Q: What is the target, and where does the binder sit on it?

A: The target is human nucleoredoxin-like protein 2 (NXNL2), a member of the thioredoxin family. The binder is a nanobody, placed against a site built from helices and loops. All structures and binding effects described here are computational predictions, not laboratory measurements.

Q: Here is the target sequence: MVDILGERHLVTCKGATVEAEAALQNKVVALYFAAARCAPSRDFTPLLCDFYTALVAEARRPAPFEVVFVSADGSSQEMLDFMRELHGAWLALPFHDPYRHELRKRYNVTAIPKLVIVKQNGEVITNKGRKQIRERGLACFQDWVEAADIFQNFSV

And here is the starting nanobody: QLQLVESGGGLVQPGGSLRLSCEASGFDFSDYAMGWYRQAPGKQRELVAFITSGGSTNYADSVKGRFTISRDNAKNTVYLQMNSLRPEDTAIYYCAAGEYTIEWDSGSYEVTYDYWGKGTPVTVSS

This is the structural model for those sequences.
């Protein structure tokens, strides 16, 4: 993920900081645009959490998949509370990182929630990640990982 | 494959009631907004009511106070209770399912309907 996030830091819901390059290398990355006070975001987030948990957090062989939350929240506390309440064990851009706004513009996100699946170079695999998860469940990940040209054993 | 099947339409006298049902089969509807639309002969299809996956509702002004939309996510079913029916309620009623979002700048709901039922006719006539 060198091209769009490689020199940045990401945060966990517990406040730990990780380097984006190390956390995202050789993975399919989902950019998740959402907000705590957005009812559609709150309705979708548990579904994304179940998807992520099955692929990564509870898998015997974790899939090469990571979610980066790009918050549209109005405060750092709202963002963290949202992550702690509903999110899976994935990553986020820090609330104060202005790059949140640049990613929104880059991917032309006009409405939330939005799940954009990207390659390591930031090229869009699909901007319909929400729909694909809803309609195909875990099966949609096989298409994403193939499009990303990533070769790694994992449990589906 | 997602399918929507409406039922409960028919002929009813003015002032009467009907309850429409729309059963979905295929995938889990937990992330869909569900809507009822209607189309009278010679008119454009119009929104009657919708309900978000979280249970928030919205109604056309013409039906407020008379119609109630509800959903049972465990049964993948949405309902439209229609009371105090009038001749102008005569139409084919369509169930629709779609993805709902909040527009970033306006804060308004936006729904993109991906699935439509075949419709159930409702006739209100004396």
């Amino acid at each position: 993920m060198v091209d769009i996030l490689g020199e940045r830091h990401l945060v966990t819901c517990k406040g730990a900081t990780v380097e984006a390059e190390a956390a995202l290398q050789n993975k399919v990355v989902a950019l998740y645009f959402a907000a705590a006070r957005c009812a559609p975001s709150r309705d979708f987030t548990p579904l994304l959490c179940d998807f992520y948990t099955a692929l990564v957090a509870e898998a015997r062989r974790p899939a090469p998949f990571e979610v980066v939350f790009v918050s549209a929240d109005g405060s750092s506390q709202e963002m963290l509370d949202f992550m702690r309440e509903l999110h899976g064990a994935w990553l986020a851009l820090p609330f104060h990182d202005p790059y949140r706004h640049e990613l929104r513009k880059r991917y032309n996100v006009t409405a939330i929630p939005k799940l954009v699946i990207v390659k390591q170079n930031g090229e869009v695999i699909t901007n319909k990640g929400r729909k694909q998860i809803r309609e195909r469940g875990l099966a949609c990940f096989q298409d994403w990982v193939e499009a990303a040209d990533i070769f790694q054993n994992f449990s589906v | 494959q997602l399918q929507l099947v409406e039922s409960g339409g028919g002929l009813v006298q003015p002032g009467g009631s009907l309850r429409l049902s729309c059963e979905a089969s295929g995938f889990d509807f937990s992330d869909y907004a569900m809507g009822w639309y209607r189309q009278a002969p010679g008119k454009q299809r119009e929104l009657v009511a919708f309900i978000t996956s979280g249970g928030s509702t919205n109604y056309a002004d013409s039906v407020k106070g008379r119609f109630t939309i509800s959903r049972d996510n465990a049964k993948n079913t949405v309902y439209l209770q229609m009371n105090s029916l009038r001749p102008e309620d005569t139409a084919i009623y369509y169930c629709a399912a779609g993805e709902y979002t909040i527009e970033w700048d306006s804060g308004s709901y936006e729904v993109t309907y991906d699935y439509w039922g075949k419709g159930t006719p409702v006739t209100v006539s004396s």

Numbering each chain sequentially, without an antibody scheme, how do they meet?

A: In the binder's CDR3, I102 and W104 form backbone-to-backbone hydrogen bonds with target I112 and T110, while Y100 and I102 rest against target P40. Binder D31, E99 and D114 make salt bridges to the target's basic patch of R130, K131 and R134. In CDR2, S53 and G54 hydrogen-bond to target D43.

Q: How does the first trial, Y100M/E103W, fare?

A: It is predicted to weaken binding, so the start remains the incumbent, the best design so far. Binder Y100 lies against target P40 and bonds through its backbone to R130, while binder E103 only grazes target T110 and A111. The variant cannot be placed reliably, so its contacts are unknown and neither substitution can be singled out.

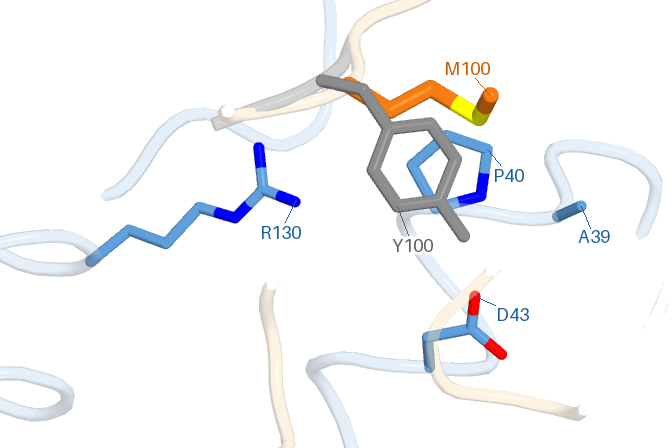
Y100M is shown with the old side chain gray, the new one orange, and target A39, P40, D43 and R130 blue. Only one of the repeated predictions is pictured each time, with dashes for its possible hydrogen bonds; the text goes by what most predictions agree on, which may be fewer bonds.

Q: What about D28T/T112Y?

A: The calculation strongly disfavors it, and the incumbent stays. Beforehand, binder D28 just brushes target R134, and binder T112 has no stable partner on the target. Afterward there is no trustworthy pose, and those sparse contacts do not explain so large a loss.

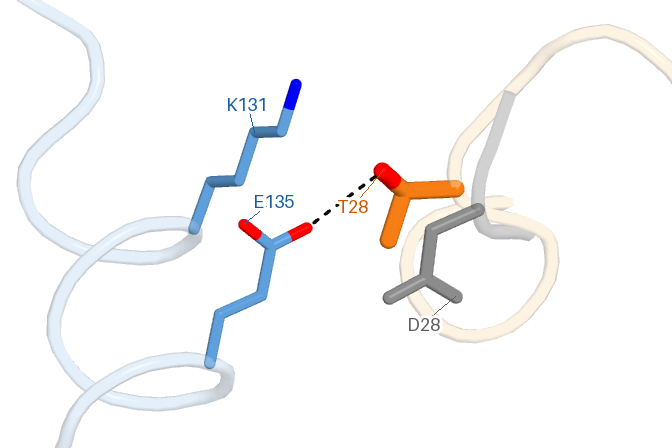
D28T is shown with target K131 and E135, the old binder laid onto the new pose.

Q: And D28T/S108K?

A: The modelled interface improves slightly, making this the incumbent. Binder T28 brushes target R134 as the aspartate does, and position 108 has no lasting target contact with either side chain. Elsewhere, binder D114 gains packing against target K131. Since T28 is tolerated here, T112Y looks the likelier cause of the previous loss.

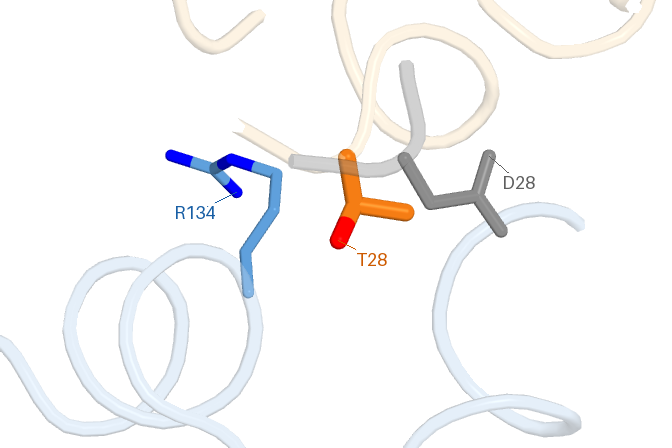
D28T is shown beside target R134.

Q: What does E103V/K108S do?

A: It is slightly disfavored and is not kept. Valine at binder 103 skims target T110 and A111 just as glutamate does, and position 108 stays out of contact. Binder Y100 loses its packing against target D43, so the small cost may be indirect.

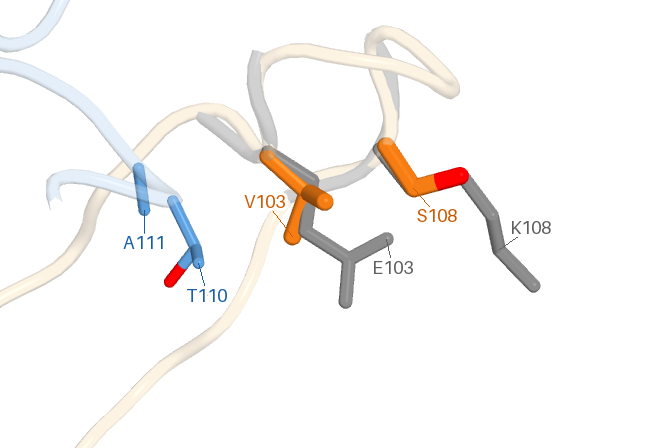
E103V/K108S is shown with target T110 and A111.

Q: And K108S/E110V?

A: The modelled interface is essentially unchanged, and the incumbent stands. Valine gives up binder E110's faint contact with target A111, position 108 still makes none, and binder E99 loses a hydrogen bond to the backbone of target K131. Neither lost contact appears to matter much.

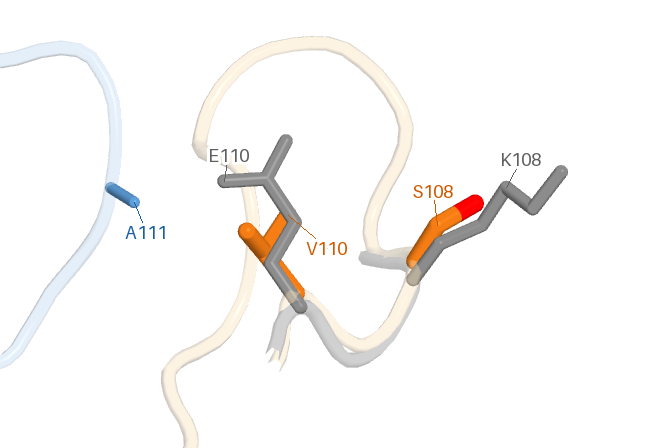
K108S/E110V is shown with target A111.

Q: How does S53R/K108S turn out?

A: The modelled interface deteriorates, so the pair is dropped. Binder S53 hydrogen-bonds to target D43, and arginine bonds to that residue's backbone without forming the salt bridge its charge might suggest. Binder G54 and Y100 lose contacts with D43, and binder D114 loses its packing against target K131. With position 108 still uninvolved, the long arginine may be unsettling a close fit.

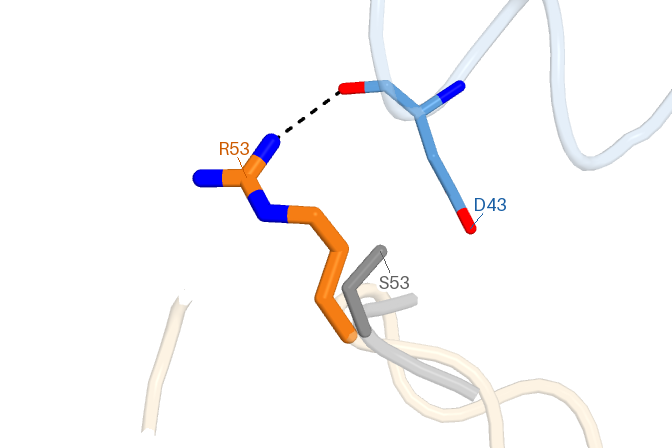
S53R is shown beside target D43.

Q: What happens with D31E/K108S?

A: It is predicted to strengthen binding slightly and becomes the incumbent, with serine restored at 108, still away from the target. Binder E31 keeps the aspartate's packing against target R134 and also reaches L47, plausibly through its extra methylene. That may offset two losses: binder E99's bond to the target K131 backbone, and binder Y109's packing against target P40.

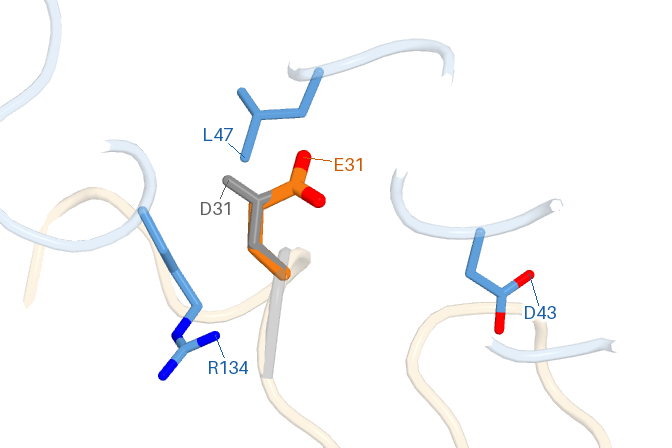
D31E is shown with target D43, L47 and R134.

Q: And E99W?

A: The calculation disfavors it heavily, leaving the incumbent in place. Binder E99 lies against target R130 and forms salt bridges with both R130 and R134, whereas the tryptophan variant has no dependable pose. The likely reason is that a bulky neutral ring cannot replace a carboxylate paired with two arginines.

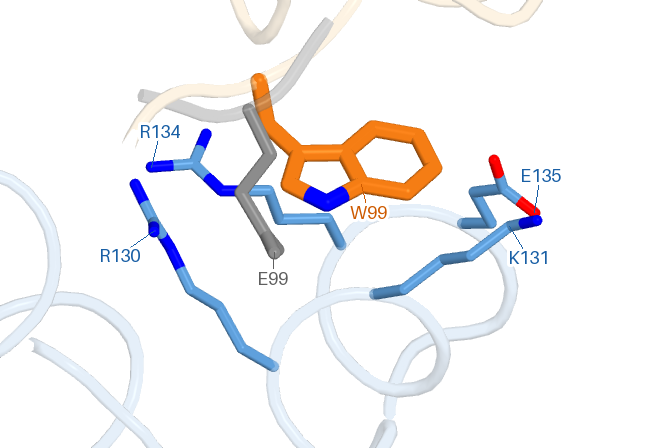
E99W is shown with target R130, K131, R134 and E135.

Q: What comes of E31D/W104L?

A: The modelled interface improves, and the new incumbent is the start plus D28T/W104L. Binder D31 touches target L47 and R134 just as glutamate does, so the longer chain is not required to reach L47. Binder W104 spreads over target A72, R104, V109 and I112, while leucine settles against T110 and I112 and keeps the backbone bond to T110. Binder E99 also regains its bond to target K131. A compact side chain may suit this target loop better, though the two substitutions are not separated.

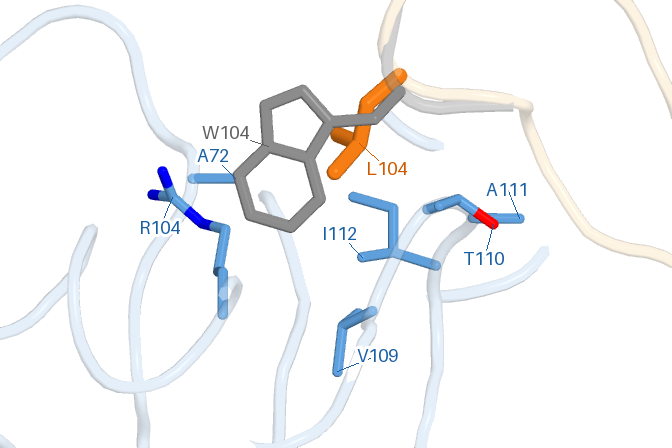
W104L is shown with target A72, R104, V109, T110, A111 and I112.

Q: What about S53M/L104W?

A: Binding is predicted to weaken, and neither substitution is kept. Binder M53 presses against target D43, which serine hardly reaches in this incumbent, and binder W104 again meets target A72 and R104. However, binder T101 loses its packing against target A111, and binder E99 its bond to target K131. Extra bulk at either position may displace other parts of the interface.

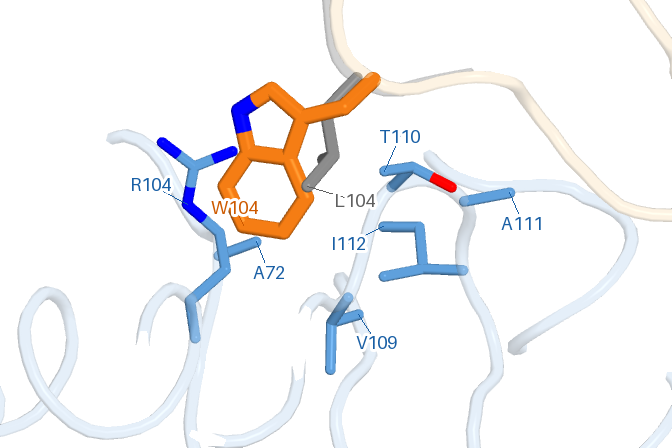
L104W is shown with target A72, R104, V109, T110, A111 and I112.

Q: And Y109W?

A: This is predicted to strengthen binding greatly, and it joins the incumbent. Binder Y109 only skims target A39 and P40, whereas tryptophan sits against both. Binder D31 also gains packing against target F44 and salt bridges to R130 and R134. Lost are the hydrogen bonds from binder T28 and E99 to the target backbone, and binder D114's salt bridge to target R134. The larger indole probably covers the small nonpolar patch more fully, and may seat the whole nanobody better.

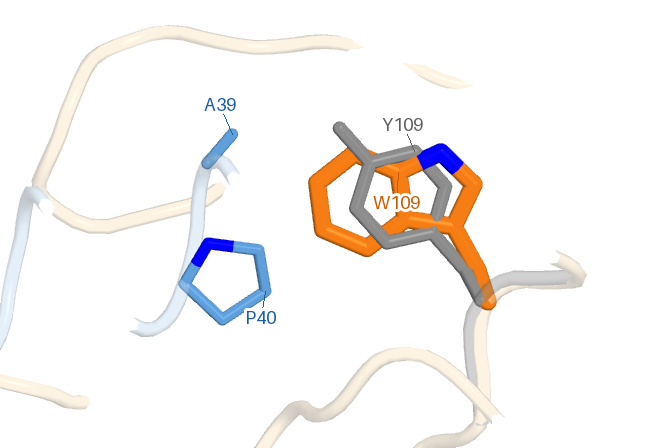
Y109W is shown with target A39 and P40.

Q: How does F27Y/W109Y fare?

A: The modelled interface deteriorates sharply, so the incumbent holds. Binder Y27 touches target E135, where phenylalanine has no steady contact in the incumbent, but binder Y109 retains only target P40. Binder D31 loses target F44 and binder G54 its bond to target D43, despite new contacts from binder T28, S53 and L104. Undoing Y109W could account for much of this, leaving the effect of F27Y uncertain.

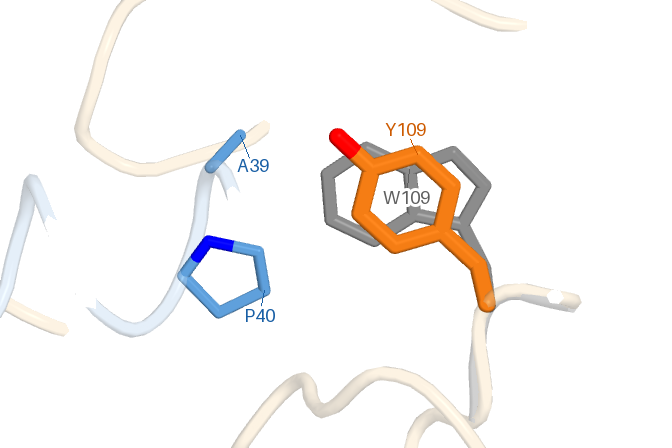
W109Y is shown with target A39 and P40.

Q: What does L104W/W109Y/E110T do?

A: It is disfavored by the calculation and set aside. Binder W104 contacts target F33, A72, R104, V109 and I112, and binder D105 gains a salt bridge to target R104. Meanwhile, binder positions 109 and 110 lose touch with the target, binder Y100 loses target D43, and binder T101 loses target A111. Broader contact around position 104 apparently does not make up for those losses.

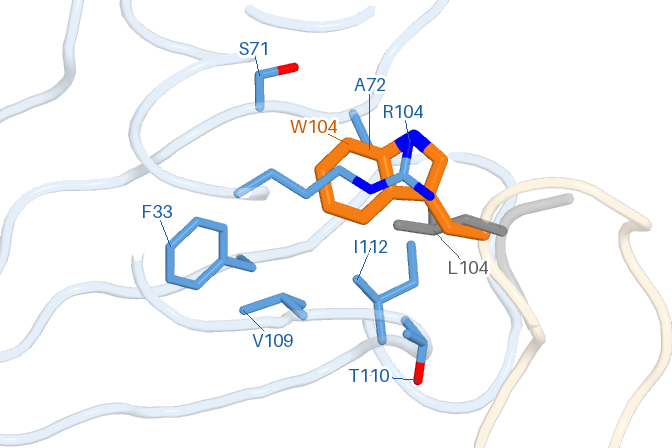
L104W is shown with target F33, S71, A72, R104, V109, T110 and I112.

Q: And L104Y/W109Y?

A: It is predicted to weaken binding greatly and is not adopted. Binder Y104 keeps the backbone bond to target T110 but trades I112 for A72 and R104, and binder Y109 touches target P40 without A39. Binder D31 loses target F44 and both salt bridges, which seems to outweigh new polar contacts from binder S53 and D114. The cost cannot be divided between the two substitutions.

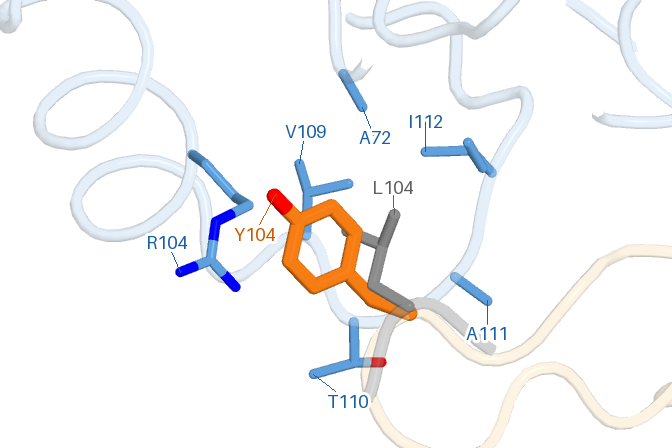
L104Y is shown with target A72, R104, V109, T110, A111 and I112.

Q: Which design is best overall?

A: The start with D28T/W104L/Y109W, which has a confidently modelled interface and is strongly favored over the original. Its sequence is: QLQLVESGGGLVQPGGSLRLSCEASGFTFSDYAMGWYRQAPGKQRELVAFITSGGSTNYADSVKGRFTISRDNAKNTVYLQMNSLRPEDTAIYYCAAGEYTIELDSGSWEVTYDYWGKGTPVTVSS

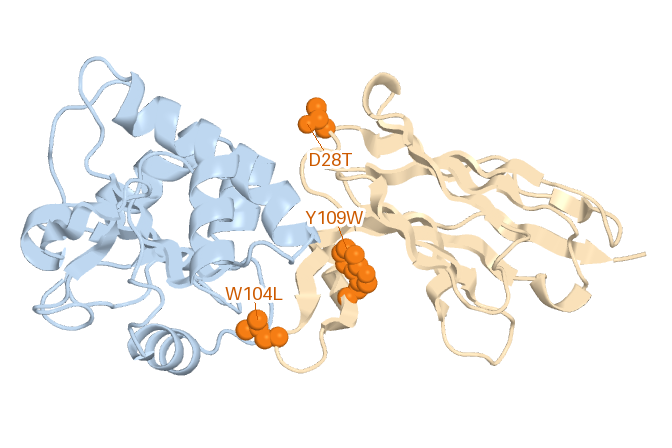
The final complex is shown with the target pale blue, the binder pale orange, and the side chains changed by D28T/W104L/Y109W as orange spheres.

Q: What does this target want from a binder?

A: The predictions favor acidic side chains at binder 31 and 99, facing target R130 and R134, and tryptophan at binder 109, covering target A39 and P40. Positions 99 and 109 have the clearest evidence, since each is changed alone. The favored CDR3 also pairs its backbone with target T110 and I112, using isoleucine at 102 and, on less direct evidence, leucine at 104. Around this core, binder Y100 meets target P40 and D43, binder G54 bonds to D43, and binder Y32 and Y115 hydrogen-bond to target E135.

The calculation argues against replacing binder E99 with a bulky neutral residue or shrinking W109 to tyrosine. From combined substitutions only, it also cautions against long side chains at binder 53, aromatics at 104, T112Y and Y100M/E103W. Added contacts at one position tend to be disfavored when the rest of the interface loses its own.